# Substitutions in a minibinder against a Pseudomonas ABM domain-containing protein

This site on an ABM domain-containing protein from Pseudomonas posed a mixed chemical problem: a strand edge offered backbone hydrogen bonds, while adjacent helices interspersed hydrophobic side chains with glutamates. Structures and outcomes alike were computed, with nothing measured in a laboratory.

Target: MAIRRPLEHQLLIQSRPGHEAALAELLDRLISAAHQLPGCQSYEVQLPATTSDVWRLRGRWADSASLEAYLELPEQHLLGEIFERHALSLQACIDEAPSLGHTYREAS

Starting binder: DSIRRYFIIPGDTLRLVIEDEDEDGEVFLDIEINLKDDDEFEELMEEAEKQGNKKINEAVERIRKIRKENPSDYPGIISLLIKAKTLVLINV

This is the structural model for those sequences.
């Protein structure tokens, strides 16, 4: 068992036009459940700017077991509904949360 | 290990990208799998099961069951794919 630093889990969700209210409601239910978990150090959503359709969910988890508890929440089923009915795309990434931030790398 | 991520694109395609942190952004794997092709889907599930993680294996078995018994439950399949792929990212 390796010593684990906090993890950052991000979801980037591109909303379908006109579905912003429905997406916000489902995300609020998911985020509210996430905040109840002891290993959740923070969980924030960045709403799209007026020129964007991308929602960014950013959760900081104490360790991998804490993030696994998040994945076991019954509210996780909402992501399937979000993607199928309210989103154009979904991207996820997980990184070890460095002390000053992290470097995100894309496929090239 | 590596910074790892996945993309789920509307329709039947999953794109998986794995980058190696030690190689500073080099892409080791960039594949696109048609989820409606049973051979490609099973190959993806078998790759996930190689992690040897009980929770990943349970999610994969639930996905297989839904595809066999209730294949129109796309939200259910997608939710479990998201969970399984996220667990793979955690355990590497």
């Amino acid at each position: 068992m390796a010593i684990r630093r906090p993890l950052e889990h991000q979801l980037l969700i591109q909303s379908r036009p006109g579905h912003e209210a429905a997406l916000a409601e489902l995300l609020d239910r998911l985020i509210s459940a996430a905040h109840q978990l002891p290993g959740c150090q923070s969980y924030e959503v960045q709403l799209p700017a007026t020129t964007s359709d991308v929602w960014r969910l950013r959760g900081r988890w104490a360790d991998s077991a804490s993030l696994e508890a998040y994945l076991e929440l019954p509210e996780q089923h909402l992501l399937g509904e979000i993607f199928e009915r309210h989103a154009l795309s979904l991207q996820a990434c997980i990184d070890e949360a460095p002390s000053l931030g992290h470097t995100y790398r894309e496929a090239s | 290990d590596s910074i790892r991520r996945y993309f789920i694109i509307p329709g039947d395609t999953l794109r998986l990208v794995i980058e190696d942190e030690d190689e500073d952004g080099e892409v080791f794997l960039d594949i696109e799998i048609n989820l409606k092709d049973d051979d490609e889907f099973e190959e993806l599930m078998e790759e996930a099961e190689k992690q040897g993680n009980k929770k990943i294996n349970e999610a994969v078995e639930r996905i297989r069951k839904i595809r066999k018994e209730n294949p129109s439950d796309y939200p259910g399949i997608i939710s479990l794919l998201i969970k399984a792929k996220t667990l793979v990212l955690i355990n590497v």

The 92-residue binder met the site mainly through its first strand and third helix. Residues below are the binder's unless marked as the target's.

## Trial 1: R to E at position 4, E to K at 19, P to A at 75

R4 grazed target C93 and I94, E19 lacked steady contact, and third-helix P75 rested on target G80 and E84. Relative to the starting design, the substitutions did not alter predicted association and were dropped. A75 lay against target G80 and E81, suggesting that another small residue could fit.

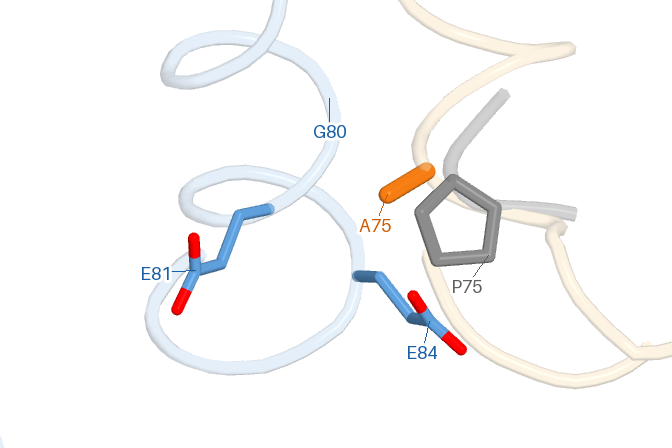
P to A at position 75 (old side chain gray, new orange), with target G80, E81 and E84 (blue). Each close-up shows one of several predicted models, with close polar atoms joined by dashes; the description keeps to bonds found in a majority of the models.

## Trial 2: S to N at position 79

Third-helix S79 sat against target H77. The substitution lowered predicted affinity and was discarded. No reliable pose emerged, but the larger amide may have crowded the closely apposed helices.

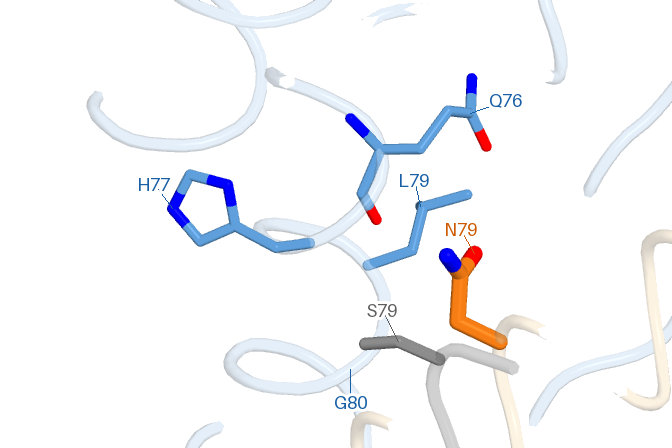
S to N at position 79, with target H77 and G80.

## Trial 3: I to T at position 8, R to A at 15, R to K at 62

First-strand I8 touched target F83 and paired with target L90's backbone; neither arginine made steady contact. Modelled binding improved, and this became the running best. T8 hydrogen-bonded to target Q91, R5 paired with target I94, and Y6 moved from target A92 to target Q91 and C93. The strand apparently slipped by one residue, although no substitution could be credited alone.

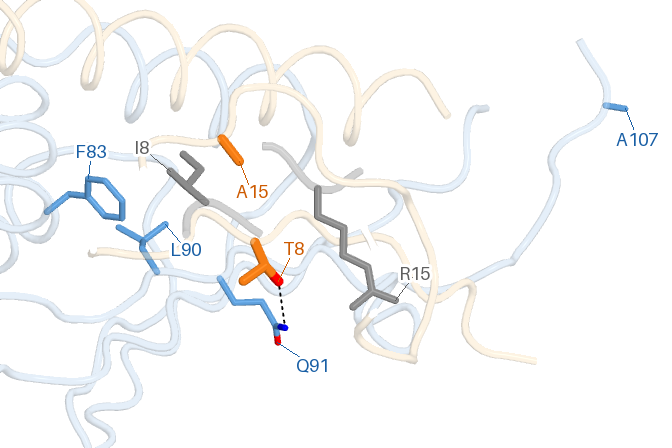
I to T at position 8 and R to A at 15, with target F83, L90 and Q91.

## Trial 4: K to V at position 55

Second-helix K55 formed a salt bridge with target E72. The substitution did not alter predicted association and was dropped. V55 made no lasting contact, so the bridge seemed dispensable.

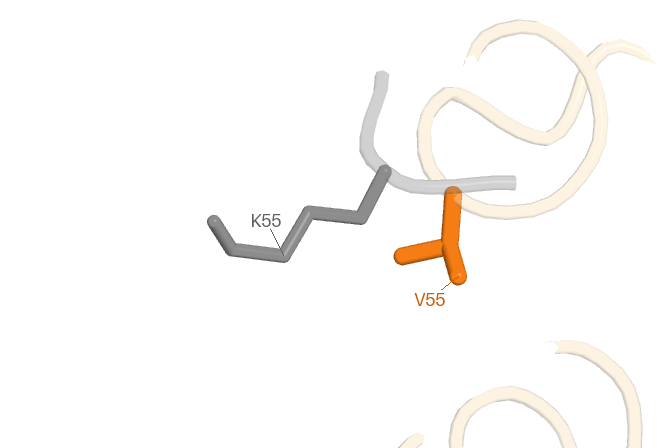
K to V at position 55, with the binders superimposed.

## Trial 5: G to W at position 11

Loop residue G11 shared a backbone hydrogen bond with target L88. Predicted affinity fell sharply, and glycine stayed. The variant could not be placed confidently; the rigid indole was perhaps too bulky here.

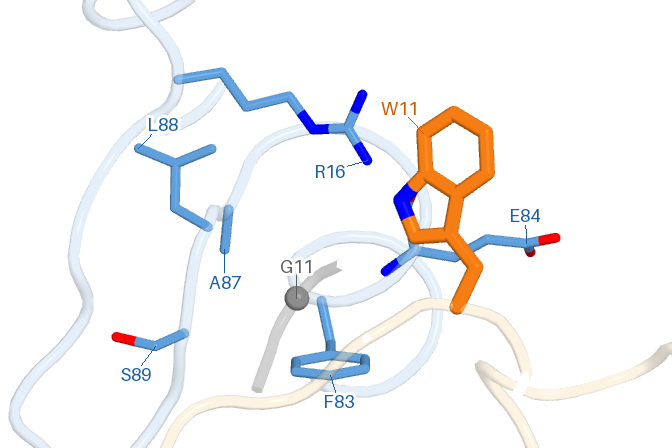
G to W at position 11, overlaid on the earlier pose beside target F83 and L88.

## Trial 6: F to L at position 7, G to L at 11, I to R at 90

F7 and G11 paired with the backbone of target A92 and L88, respectively, while third-helix I90 touched target L67 and I94. Modelled binding was severely impaired, and the set was rejected. No dependable pose explained this, though arginine may have brought charge into a hydrophobic patch.

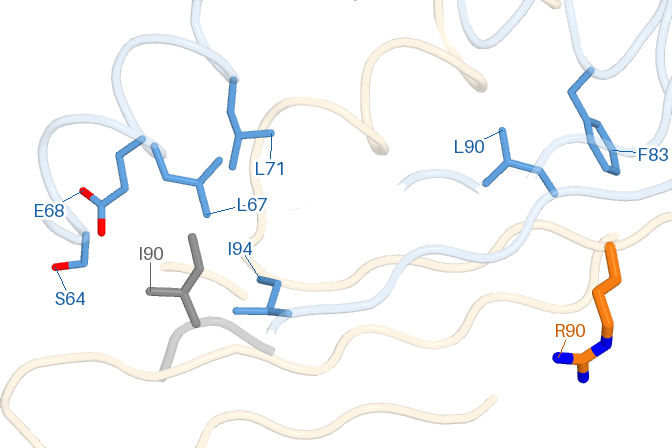
I to R at position 90, overlaid on the earlier pose beside target L67 and I94.

## Trial 7: R to E at position 5, Y to F at 74, P to R at 75

R5 paired with target I94, while Y74 brushed target E84 and P75 rested on it. The substitutions greatly weakened predicted association and were discarded. The pose was uncertain, leaving repulsion between R75 and target R85 as one possible contributor.

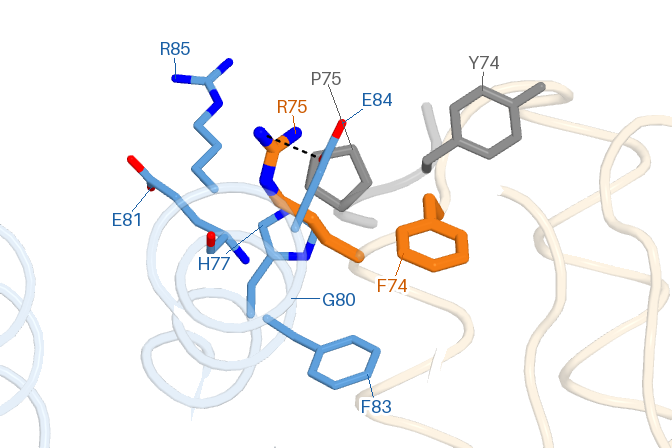
P to R at position 75 and Y to F at 74, with target E84 and R85.

## Trial 8: R to K at position 4, G to V at 11, K to E at 55

R4 grazed target D95, G11 bonded to target L88, and K55 bridged to target E72. Predicted affinity was unchanged, and the running best stood. K4 touched target D95, E55 lost the bridge, and V11 kept the backbone bond while leaning on target L88. Glycine therefore seemed inessential.

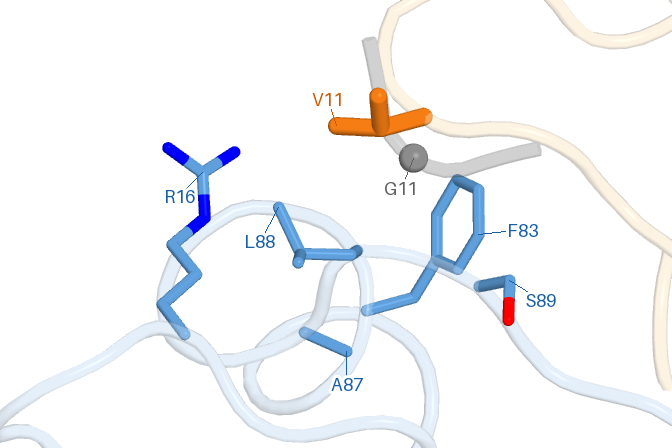
G to V at position 11, with target F83 and L88.

## Trial 9: S to A at position 2, Y to L at 6, I to E at 90

S2 skimmed target E96, Y6 covered target Q91 and C93, and I90 met target L67 and I94. Modelled binding was greatly impaired, and the set was dropped. Without a reliable pose, losing the aromatic ring and burying a carboxylate both remained plausible causes.

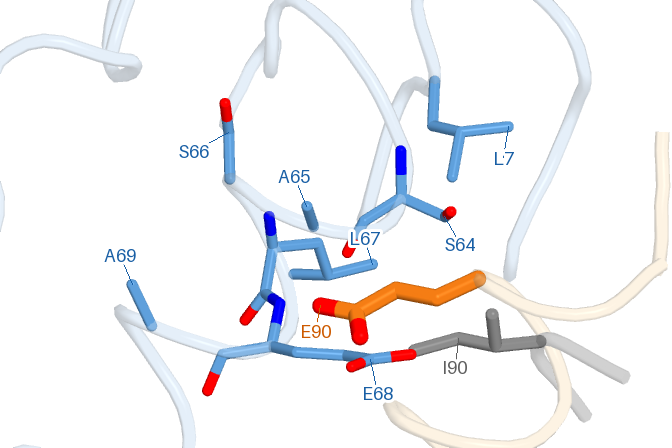
I to E at position 90, overlaid on the earlier pose beside target L67 and E68.

## Trial 10: P to K at position 75

P75 lay against target E84. The substitution weakened predicted association and was rejected. K75 reached target G80, E81 and E84 but also approached target R85, whose like charge probably offset any attraction to the glutamates.

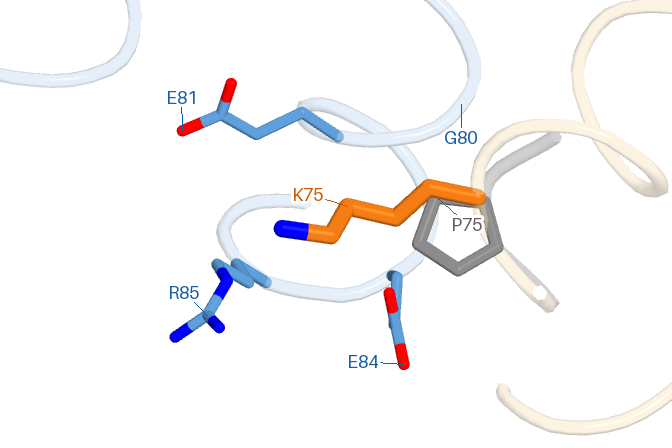
P to K at position 75, with target E81, E84 and R85.

## Trial 11: Y to V at position 6, L to I at 14, S to D at 79

Y6 contacted target Q91 and C93, second-strand L14 met target F83, and S79 touched target H77. Predicted affinity dropped steeply, and nothing was kept. The complex was unresolved; aspartate may have fitted poorly between the helices, or the strand substitutions may have loosened packing.

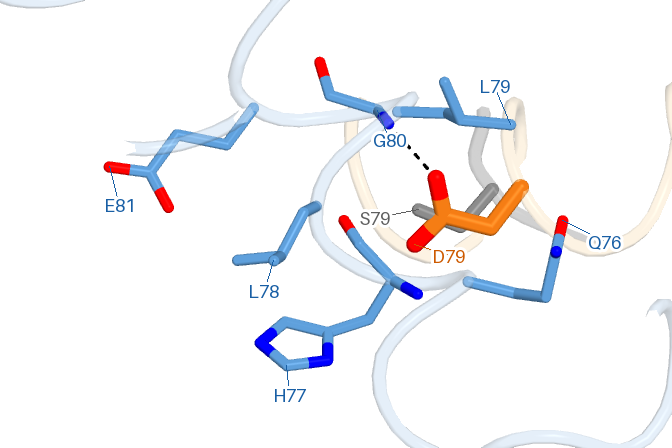
S to D at position 79, with target H77, G80 and E81.

## Trial 12: R to Q at position 5, I to P at 82, L to W at 87

R5 paired with target I94; on the third helix, I82 met target L79, and L87 met target E68 and L71. Modelled binding deteriorated greatly, and the set was discarded. No trustworthy pose remained. Proline, lacking a backbone hydrogen-bond donor, may have disrupted the helix, and tryptophan could have added crowding.

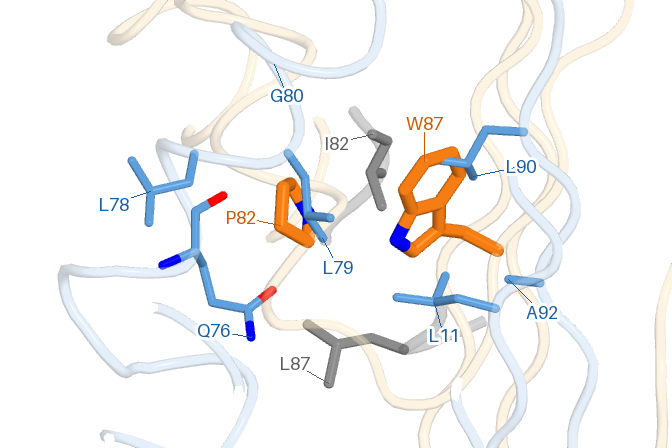
L to W at position 87 and I to P at 82, overlaid on the earlier pose beside target L79 and L90.

## Trial 13: P to D at position 10

First-strand P10 only skimmed target F83, L88 and S89. The substitution greatly strengthened predicted association and was carried forward. D10 settled against target S89 and L89 against target C93, although the hydrogen bonds from R5 to target I94 and T8 to target Q91 disappeared. These contacts hardly explained the gain; removing proline may have relaxed the strand.

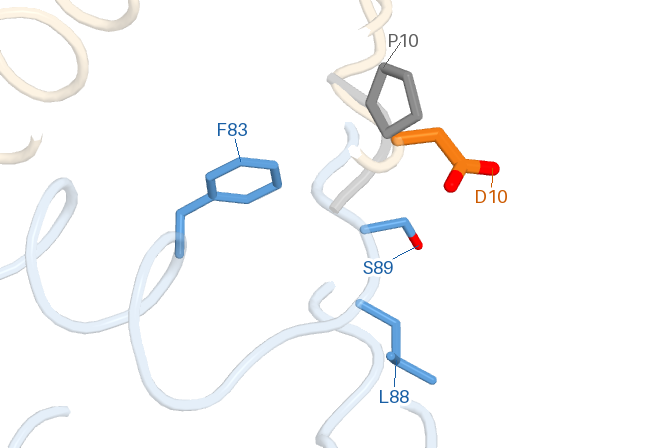
P to D at position 10, with target F83, L88 and S89.

## Trial 14: S to P at position 79

S79 now hydrogen-bonded to the backbone of target H77 and G80. The substitution lowered predicted affinity, so serine stayed. P79 touched target Q76 and H77 without those bonds, and its ring plausibly strained the helix.

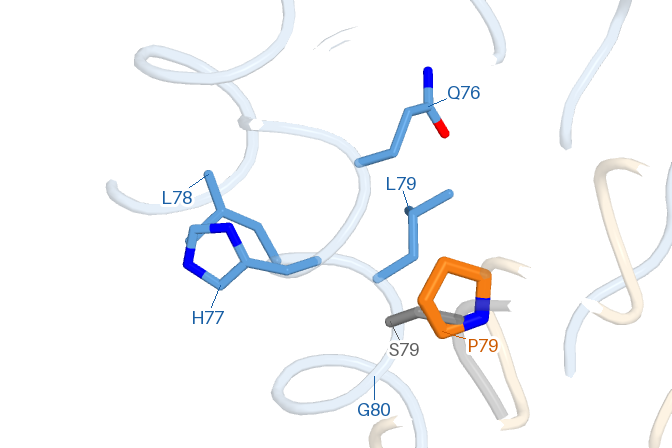
S to P at position 79, with target Q76, H77 and G80.

## Trial 15: I to L at position 9, Y to M at 74, K to M at 85

I9 touched target F83 and paired with target L90, Y74 grazed target E84, and K85 lacked steady contact. Modelled binding improved, and all three were retained. L9 preserved its predecessor's contacts, M74 and I78 settled against target E84, and R5 regained its bond to target I94. Closer packing may have helped, but individual contributions were not separated.

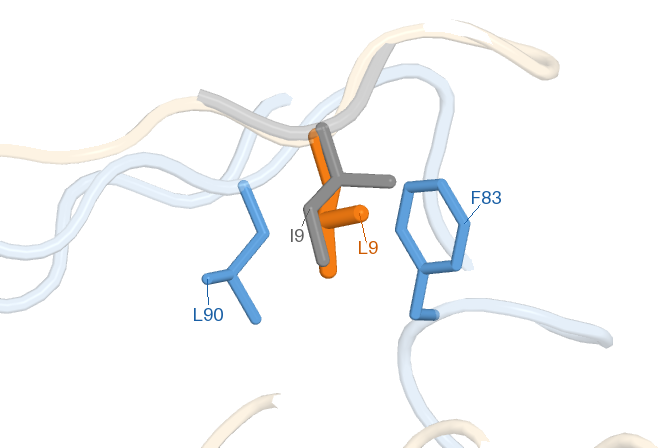
I to L at position 9, with target F83 and L90.

## Trial 16: G to D at position 11

G11 by now only brushed target F83 and L88. The substitution did not alter predicted association and was dropped. D11 remained equally peripheral, its charge probably facing solvent.

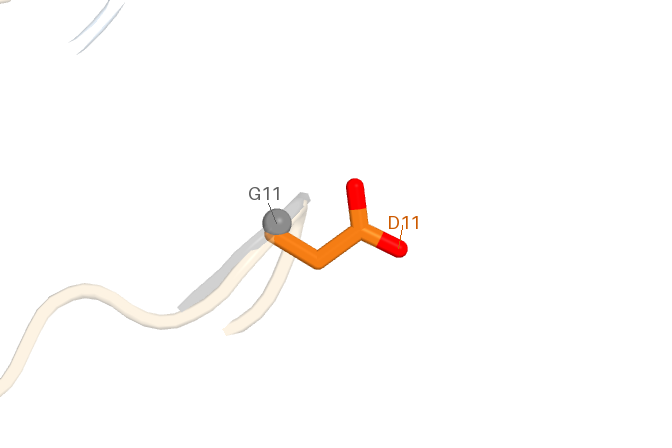
G to D at position 11, with no target residue near enough to draw.

## Trial 17: G to R at position 11

G11 again lay lightly against target F83 and L88. Predicted affinity was unchanged, and glycine stayed. R11 added no firm contact, suggesting indifference to charge here.

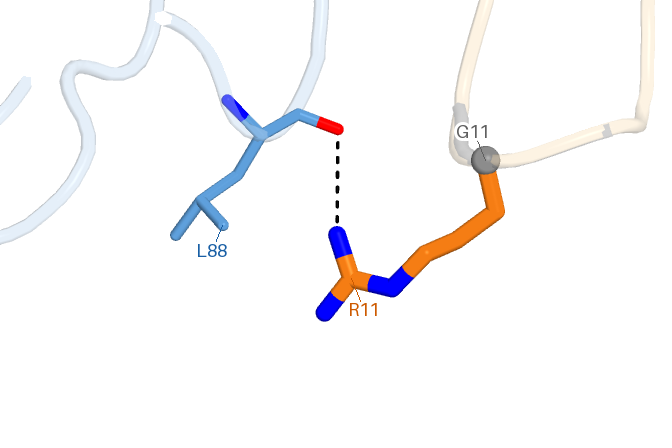
G to R at position 11, with target L88.

## Trial 18: K to R at position 55, P to V at 75, S to A at 79

K55 now bridged to target E68, P75 touched target G80 and E84, and S79 bonded to target H77 and G80. Modelled binding was unaltered, and the running best stood. R55 lost the bridge, V75 additionally reached target H77 and E81, and A79 still touched target H77. Small size at position 79 perhaps mattered more than the hydroxyl.

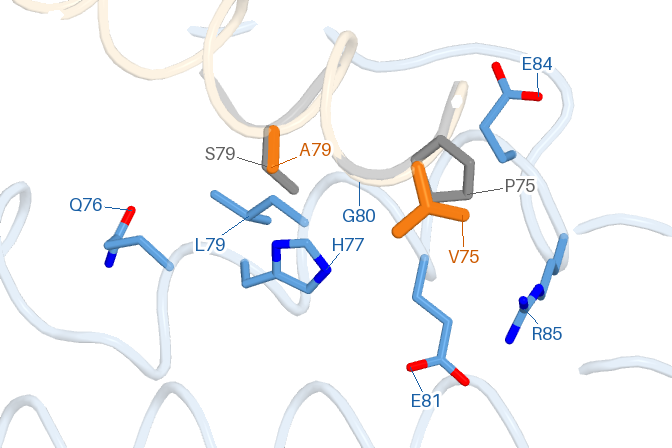
P to V at position 75 and S to A at 79, with target H77, G80 and E84.

## The resulting design and the target's preferences

The overall best came from trial 15 and was predicted to bind far better than the start. It carried T8, L9, D10, A15, K62, M74 and M85.

Final binder: DSIRRYFTLDGDTLALVIEDEDEDGEVFLDIEINLKDDDEFEELMEEAEKQGNKKINEAVEKIRKIRKENPSDMPGIISLLIKAMTLVLINV

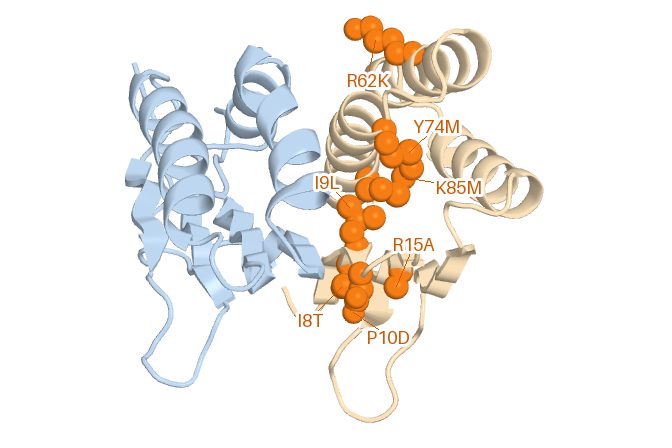
The final complex, with the target pale blue, the binder pale orange and substituted side chains as orange spheres.

The predictions favored a binder strand whose backbone at positions 5, 7 and 9 paired with target I94, A92 and L90. That strand presented threonine at 8 to target Q91, an aliphatic residue at 9 to target F83, and aspartate in place of proline at 10, the clearest single gain.

They also favored keeping the hydrophobic helix face of I78, I82, L87, L89 and I90 over target F83, L79, L71, I94 and L67, with compact, uncharged residues at 75 and serine or alanine at 79. Position 55 was permissive, as was 11 for valine, aspartate and arginine. The predictions disfavored tryptophan at 11, lysine at 75, and asparagine or proline at 79. Charge at 90 and proline at 82 also looked worth avoiding, although that evidence came only from combined substitutions.